# Varying a nanobody against an antitoxin VbhA domain-containing protein

The target is an antitoxin VbhA domain-containing protein from Cyanophyceae.

Target sequence: MKVEHPNELPITEAEAKELEHLKKTIERAIEDGVITRAEFETIKGSIFRQGIISASQLNREISLYRQLVADKLGTGEIFAEPPQ

Starting nanobody, numbered sequentially rather than by an antibody scheme: QVQLQESGGGLVQAGGSLRLSCTTSGFTSPIDMMSWFRQAPGEEREFVGAIRLRDDSTDYADSVKGRFTISRDNAKNTFYLQMNSLKTEDTAVYYCAASDFDTSFYTNPSPYLYWGQGTQVTVSS

Backbone model:
Amino acid sequence: MKVEHPNELPITEAEAKELEHLKKTIERAIEDGVITRAEFETIKGSIFRQGIISASQLNREISLYRQLVADKLGTGEIFAEPPQ
Amino acid sequence: QVQLQESGGGLVQAGGSLRLSCTTSGFTSPIDMMSWFRQAPGEEREFVGAIRLRDDSTDYADSVKGRFTISRDNAKNTFYLQMNSLKTEDTAVYYCAASDFDTSFYTNPSPYLYWGQGTQVTVSS
């Protein structure tokens, strides 16, 4: 059973909208199976807004990124634009 | 597959020094931060310090500032934690961690997606 963080706050309506917007942004970026460097930077910048976002919302957005981007890169479901 | 492996832990007397290494490989996305955390028995994982890979800037927890230094050797894909003036309260398992995000030295472990297995440091009086 997953242990919840003791200081997590309930999601607000505004936070839910932001999370849904992030999800759609990621889905657009990975639609063709390849995520570009520019798309990486856009997604990463939209998540980590230190000093603007609650700790609970940051955790939710990082979890979504892990699920939709990092895990899929690790399994080969999507690919990053080559560095060369 | 992403791998981080710590080494260099051991037993050291208080006042002594130890250097930990973290060898990295297999990253599939750009990494912006590398960090050291530690965990003593029965405690939560505690931030020790981090290095931003873009510009090599560093910051540290107040409890280790001035005693610990993070550095890297890009040619060896290795990060180091130099620990000087060690105290018994520094006894812990030390972990290296990596994040896709520029965390700007945020001390919570949640932005760090990749973790090593840890190396034990024991400081005796």

All structures and binding effects here are computed, so experiments might tell a different story.

## Trial 1: P111I

The binder's P111, in the CDR3 loop, rests against target residues F48 and I62. With P111I, the nanobody is predicted to bind more loosely than the reference, meaning the best design so far, here the starting sequence.

The variant has no reliable pose from which to read new contacts. Proline restricts the backbone, so its ring may help shape the loop in this design. The change is dropped.

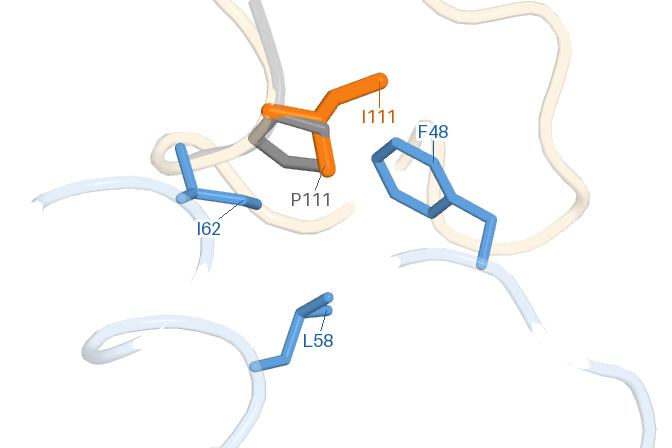
P111I beside target F48, L58 and I62, with the old side chain gray, the new one orange and target residues blue. Here and below, any dashes link polar atoms that lie close in one sampled model; the description keeps to bonds found in a majority of the models.

## Trial 2: D100W and S110Y

In CDR3, D100 hydrogen-bonds to target Y65 and, through its own backbone, to target K44. The binder's S110 hydrogen-bonds to target N59. Our model estimates that D100W with S110Y diminishes binding, so the reference stays.

Where this variant sits is uncertain. Both changes put a large ring in place of a small polar group, and either could cost a hydrogen bond or crowd the interface.

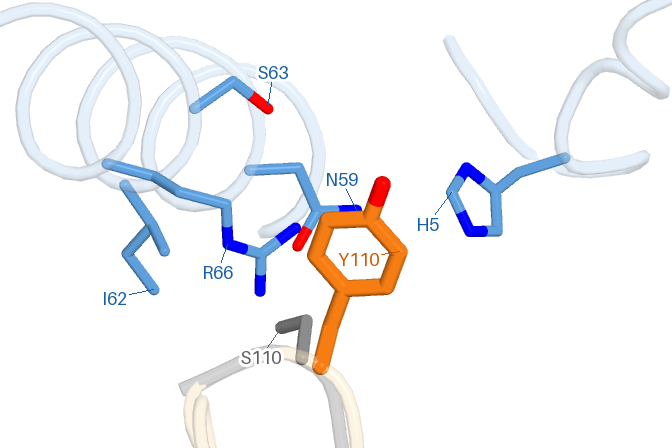
S110Y, laid onto the reference pose, near target N59, I62, S63 and R66.

## Trial 3: P30S and P111V

The binder's P30, in CDR1, lies against target F40, while its P111 meets target F48 and I62. With P30S and P111V, the modelled association seems to deteriorate, and neither is kept.

No dependable placement emerges. Removing both prolines could loosen the loops, and serine offers a phenylalanine little nonpolar surface, but these effects cannot be separated.

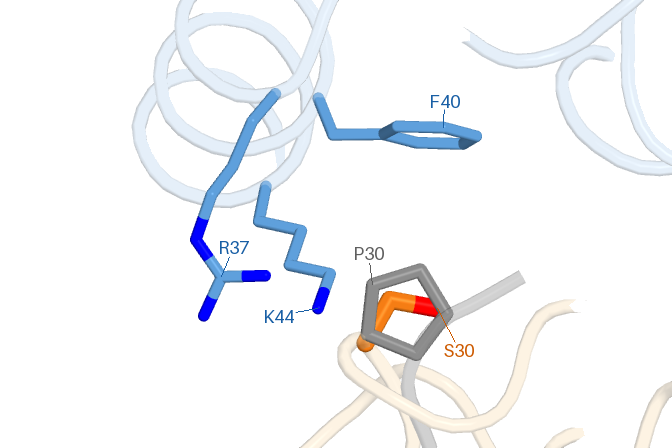
P30S with target R37, F40 and K44.

## Trial 4: T103S and L113T

In CDR3, T103 touches target F48 and L113 leans on target Y65. The prediction classes T103S with L113T as affinity-reducing, leaving the reference as it is.

The new contacts are unresolved. Each change trims carbon from a side chain beside an aromatic ring, so lost hydrophobic contact is a plausible cause.

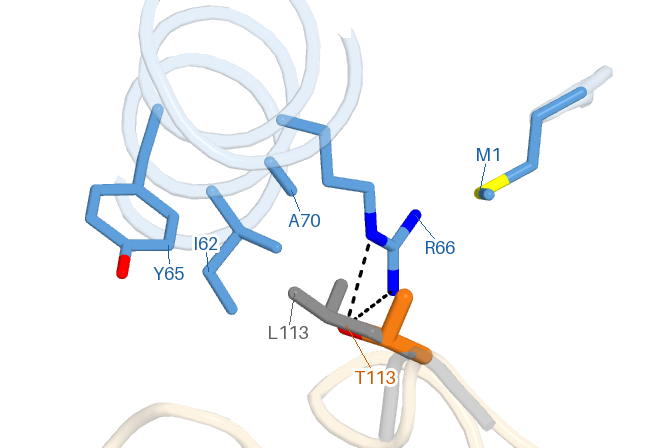
L113T near target I62, Y65, R66 and A70.

## Trial 5: T28D and T103M

T28 in CDR1 only grazes target L73 and A80, and T103 in CDR3 sits against target F48. With T28D and T103M in place, predicted binding is weaker than for the reference, so both are set aside.

The model cannot place this variant with confidence. Aspartate may be a poor match for nonpolar neighbors, or methionine may be too long for the space threonine fills.

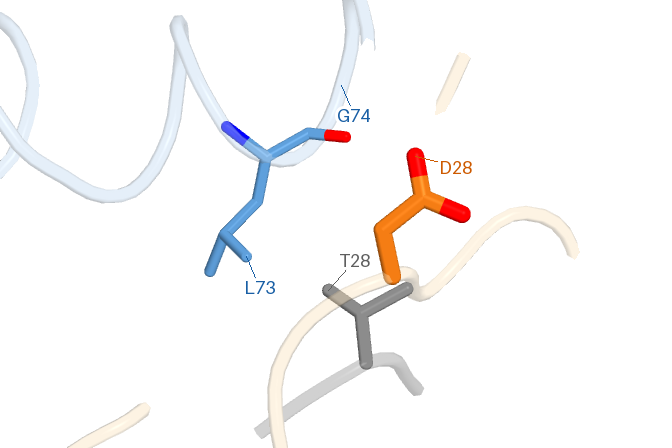
T28D beside target L73 and G74.

## Trial 6: S104R

S104 in CDR3 makes only glancing contact with target Q50. The S104R change is predicted to boost affinity, and this variant becomes the reference.

The new arginine has no consistent partner on the target, although elsewhere the binder's T28 now settles against target L73. The local contacts do not explain the gain, which may be indirect.

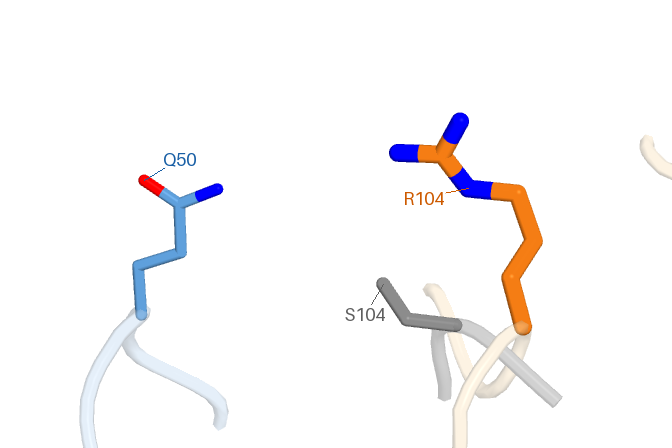
S104R next to target Q50.

## Trial 7: P30L and P111I

The binder's P30 contacts target F40, and its P111 contacts target F48 and I62. With P30L and P111I, the nanobody is predicted to bind far more tightly. Both join S104R in the new reference.

The binder's L30 reaches target A80 as well as F40, while its I111 keeps only target F48. The whole pose shifts. The binder's S29 leaves target F40 for P83 and forms hydrogen bonds with target R37 and the backbone of E81. Meanwhile, target K44 loses its salt bridge to binder D32 and its hydrogen bond to the backbone of binder D100.

Leucine's longer nonpolar reach, perhaps with freer loops, may allow a better seating. P111I alone fared worse in trial 1, so it is tempting to credit P30L. However, P30L is not tested alone, and isoleucine may behave differently in this background.

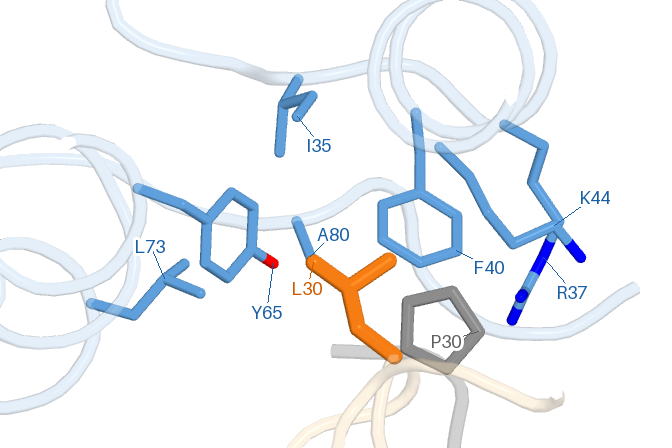
P30L among target I35, R37, F40, L73 and A80.

## Trial 8: L30E

The binder's L30 lies against target F40 and A80. Our model estimates that L30E greatly diminishes binding, so leucine stays.

The glutamate forms a salt bridge with target R37, and target K44 regains its links to binder D32 and D100. However, binder S29 loses its hydrogen bonds to target R37 and E81, and binder D100 comes away from target F40. The nonpolar fit and the bonds that accompany it seem to be worth more than the salt bridges, perhaps because charged groups must shed water to pair up.

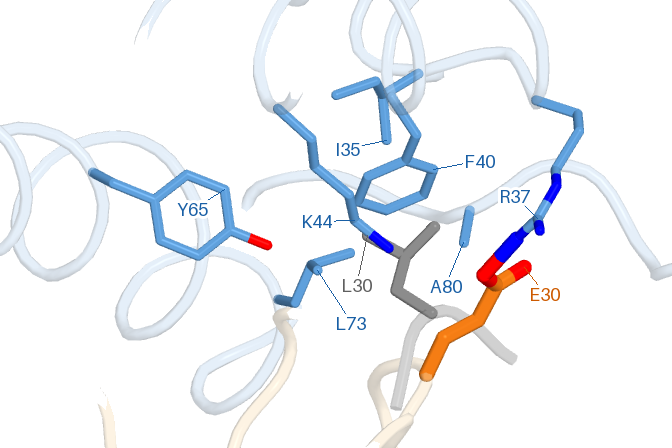
L30E with target R37, F40, K44 and A80.

## Trial 9: L113P

L113 in CDR3 rests on Y65 and R66 in a target helix. With L113P, the computed association seems to deteriorate sharply, and the change is discarded.

There is no trustworthy pose to inspect. Proline lacks leucine's reach and has no backbone NH, so it may both remove contact and distort the end of the loop.

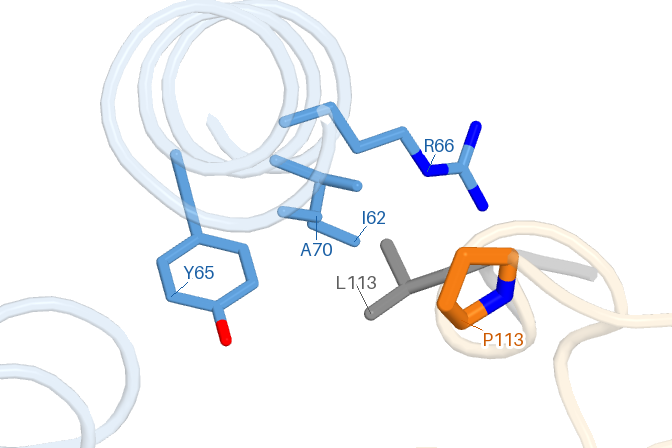
L113P near target I62, Y65, R66 and A70.

## Trial 10: F101W and T103M

The binder's F101 nestles among target F40, K44, I47, F48, I62 and Y65, and its T103 also touches target F48. F101W with T103M is classed as strongly affinity-reducing in the prediction, and the reference stands.

Tryptophan keeps the same neighbors, but methionine makes no lasting contact. Binder R104 loses a hydrogen bond that it makes in the reference to the backbone of target G51, and binder F105 parts from target L58. The larger ring may nudge the loop outward, or the fault may lie with T103M, which was also in the weaker pair of trial 5.

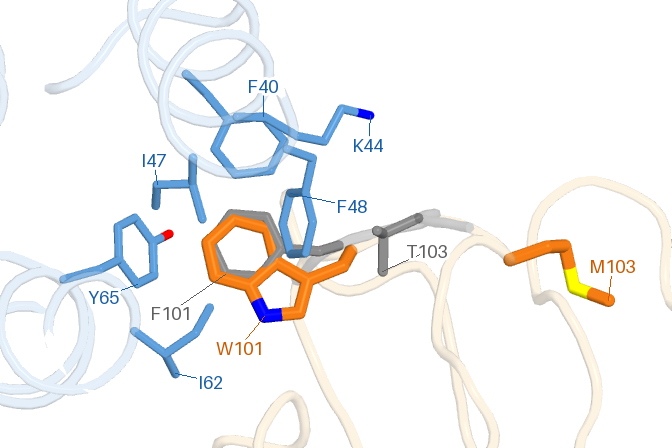
F101W and T103M with target F40, K44, I47, F48, I62 and Y65.

## Trial 11: F101I and L113Y

The binder's F101 occupies the largely hydrophobic pocket around target F48 and Y65, and its L113 lies on target Y65 and R66. With F101I and L113Y in place, binding is expected to be far weaker than for the reference. Neither is kept.

The binding geometry is unclear. Branched isoleucine may fill the pocket less well than a flat ring, and tyrosine may be too bulky for leucine's spot.

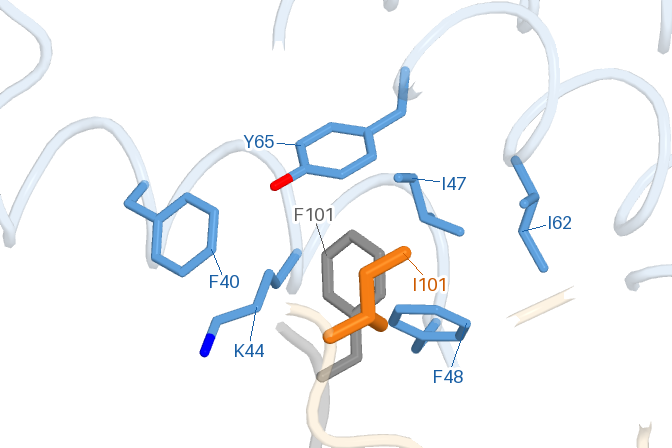
F101I among target F40, K44, I47, F48, I62 and Y65.

## Trial 12: D100W and D102Q

The binder's D100 touches target F40 and hydrogen-bonds to target Y65, while its D102 just brushes target K44. Together, D100W and D102Q severely compromise predicted affinity, so both aspartates stay.

The model settles on no convincing arrangement. Tryptophan cannot accept a hydrogen bond as aspartate does and needs much more room. That would also fit trial 2, though D100W has a companion change both times.

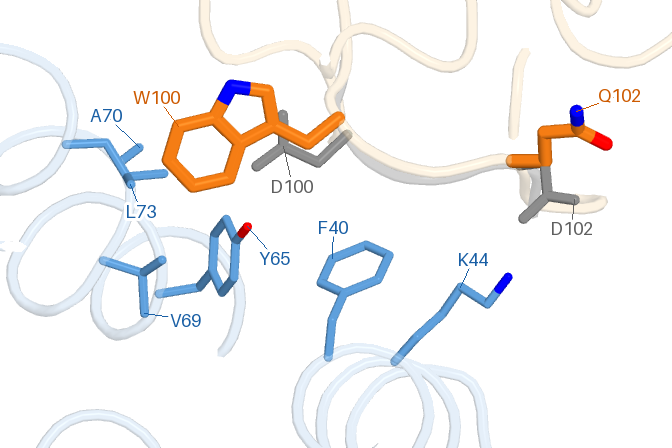
D100W and D102Q, laid onto the reference pose, near target F40, K44 and Y65.

## Trial 13: D100G and F105W

The binder's D100 sits against target F40 and Y65, and its F105 covers a nonpolar patch of target F48, I53 and L58. Carrying D100G and F105W, the nanobody is predicted to bind far more loosely, and the reference is unchanged.

No contacts can be assigned reliably. Glycine removes a hydrogen-bonding side chain and adds flexibility, while tryptophan may overfill the patch.

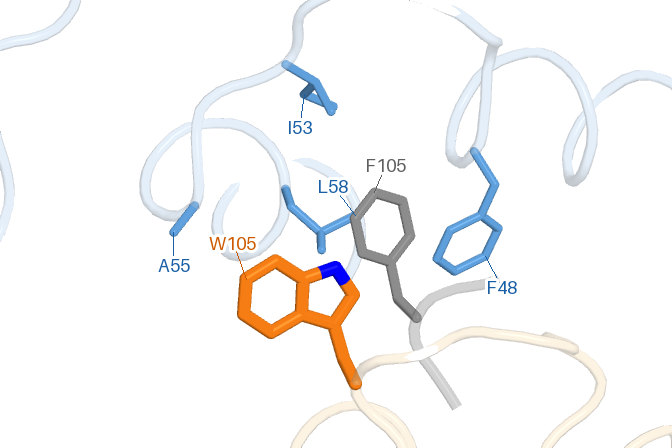
F105W beside target F48, I53, A55 and L58.

## Trial 14: S29R and R104A

The binder's S29 touches target P83 and hydrogen-bonds with target R37 and E81. In the current reference, binder R104 hydrogen-bonds to the target backbone at F48, R49 and G51. Our model estimates that S29R with R104A greatly diminishes binding, so both are dropped.

Binder R29 keeps only the bond to the backbone of target E81, binder A104 has no stable contact, and binder L30 loses target A80. Alanine cannot replace arginine as a donor to backbone carbonyls, and a long side chain at position 29 may unseat CDR1. Either could account for the loss.

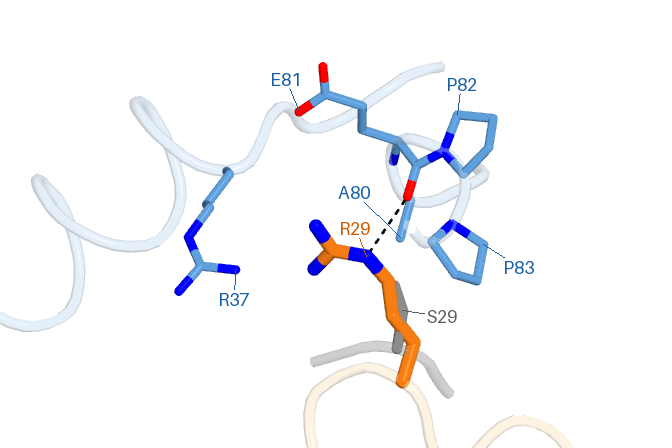
S29R with target R37, A80, E81, P82 and P83.

## Trial 15: S110Y and Y112L

In CDR3, S110 hydrogen-bonds to target N59, and the backbone of Y112 bonds to target R66. With S110Y and Y112L, the modelled association seems to deteriorate badly, and the reference remains.

The pose is too uncertain to interpret. Tyrosine may be too large at position 110, consistent with trial 2. Leucine could in principle keep the backbone bond at 112 but may support the loop differently.

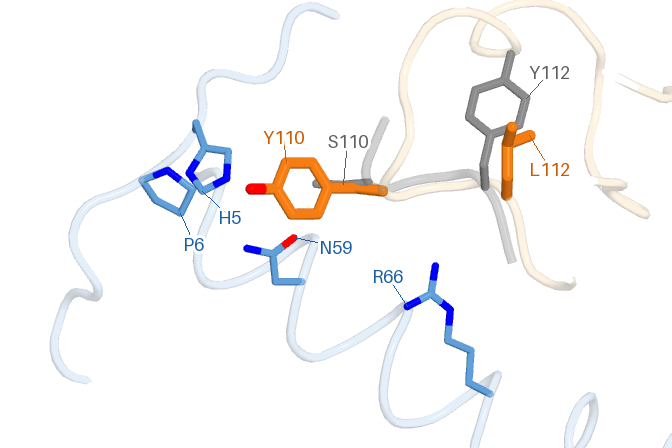
S110Y and Y112L near target H5, P6, N59 and R66.

## Trial 16: D102R and S110V

The binder's D102 lies at the fringe of target K44, and its S110 bonds to target N59. The prediction classes D102R with S110V as roughly affinity-neutral, so the pair does not displace the reference.

Binder R102 remains marginal to target K44, while binder V110 trades the hydrogen bond for close contact with target L58 and N59. Elsewhere, binder S29 loses its hold on target R37, E81 and P83, and binder R54 comes near the like-charged target R37. The valine's new contacts may offset those costs.

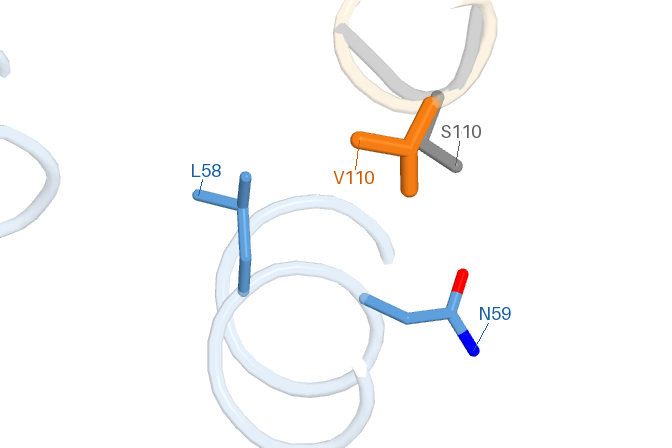
S110V beside target L58 and N59.

## Trial 17: F101L and I111L

The binder's F101 fills the pocket bordered by target F40, F48 and Y65, and its I111 also presses on target F48. With F101L and I111L in place, computed binding is far weaker than for the reference, and neither is retained.

The variant cannot be positioned reliably. Both changes preserve hydrophobic character, which suggests that shape matters at one or both sites: leucine has neither phenylalanine's flat face nor isoleucine's branch near the backbone.

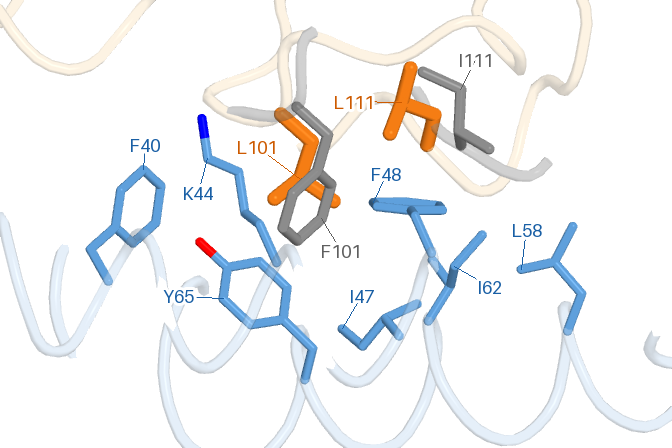
F101L and I111L with target F40, I47, F48, L58, I62 and Y65.

## Trial 18: F101N and Y112F

The binder's F101 is surrounded by mostly nonpolar target side chains, including I47, F48 and I62, while the backbone of binder Y112 bonds to target R66. F101N and Y112F together are predicted to compromise affinity heavily, and both are rejected.

No clear pose results. Y112F removes only a hydroxyl, so a small polar asparagine in the hydrophobic pocket is the likelier cause, although the pair does not isolate it.

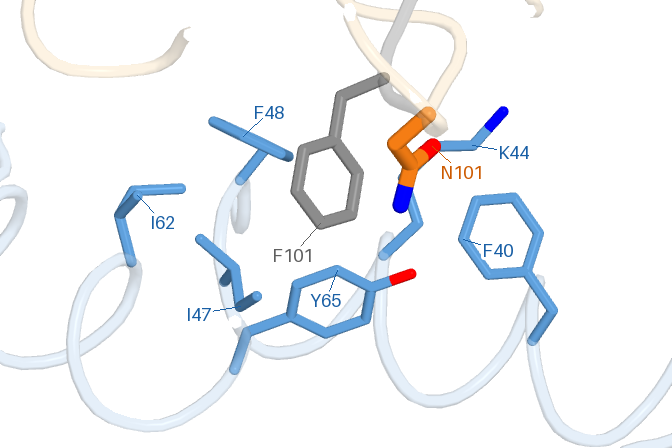
F101N, laid onto the reference pose, among target F40, K44, I47, F48, I62 and Y65.

## The design with P30L, S104R and P111I

The overall best is the variant from trial 7, which is predicted to bind far more tightly than the starting nanobody.

Final sequence: QVQLQESGGGLVQAGGSLRLSCTTSGFTSLIDMMSWFRQAPGEEREFVGAIRLRDDSTDYADSVKGRFTISRDNAKNTFYLQMNSLKTEDTAVYYCAASDFDTRFYTNPSIYLYWGQGTQVTVSS

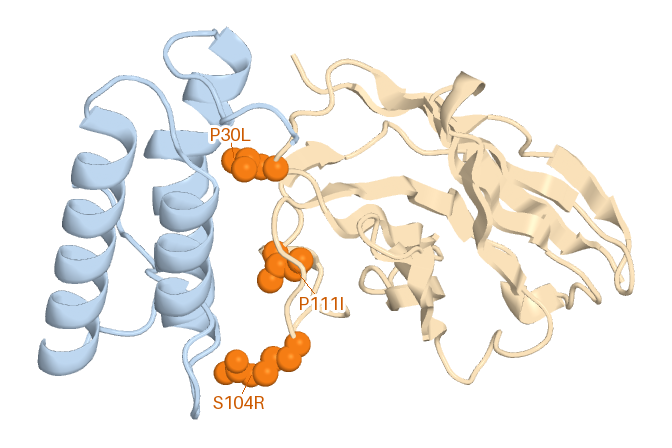
The whole final complex, with the target pale blue, the binder pale orange and the side chains changed by P30L, S104R and P111I as orange spheres.

## What this target wants from a binder

The predictions favor a closely fitted hydrophobic center. Binder F101 sits among target F40, K44, I47, F48, I62 and Y65, and every variant replacing it fares far worse, though always alongside a second change. Binder T103, F105 and I111 gather around target F48, and binder L113 covers target Y65 and R66. In CDR1, the favored design puts a nonpolar leucine at position 30 against target F40 and A80, with its T28 on target L73.

Around that center, the predictions favor compact polar residues at binder positions 29 and 100: serine by target R37 and E81, and aspartate by target Y65. Arginine is preferred to serine at 104, where in the final pose it reaches the backbone of a target loop. Binder positions 102 and 110 appear more forgiving, at least to arginine and valine together.

The clearest things to avoid, by these predictions, are glutamate at binder position 30 and proline at 113. Paired changes also argue against bulky aromatics at 100 and 110 and against methionine at 103. Position 111 needs judging in context, since isoleucine weakens predicted binding in the starting design yet belongs to the best combination.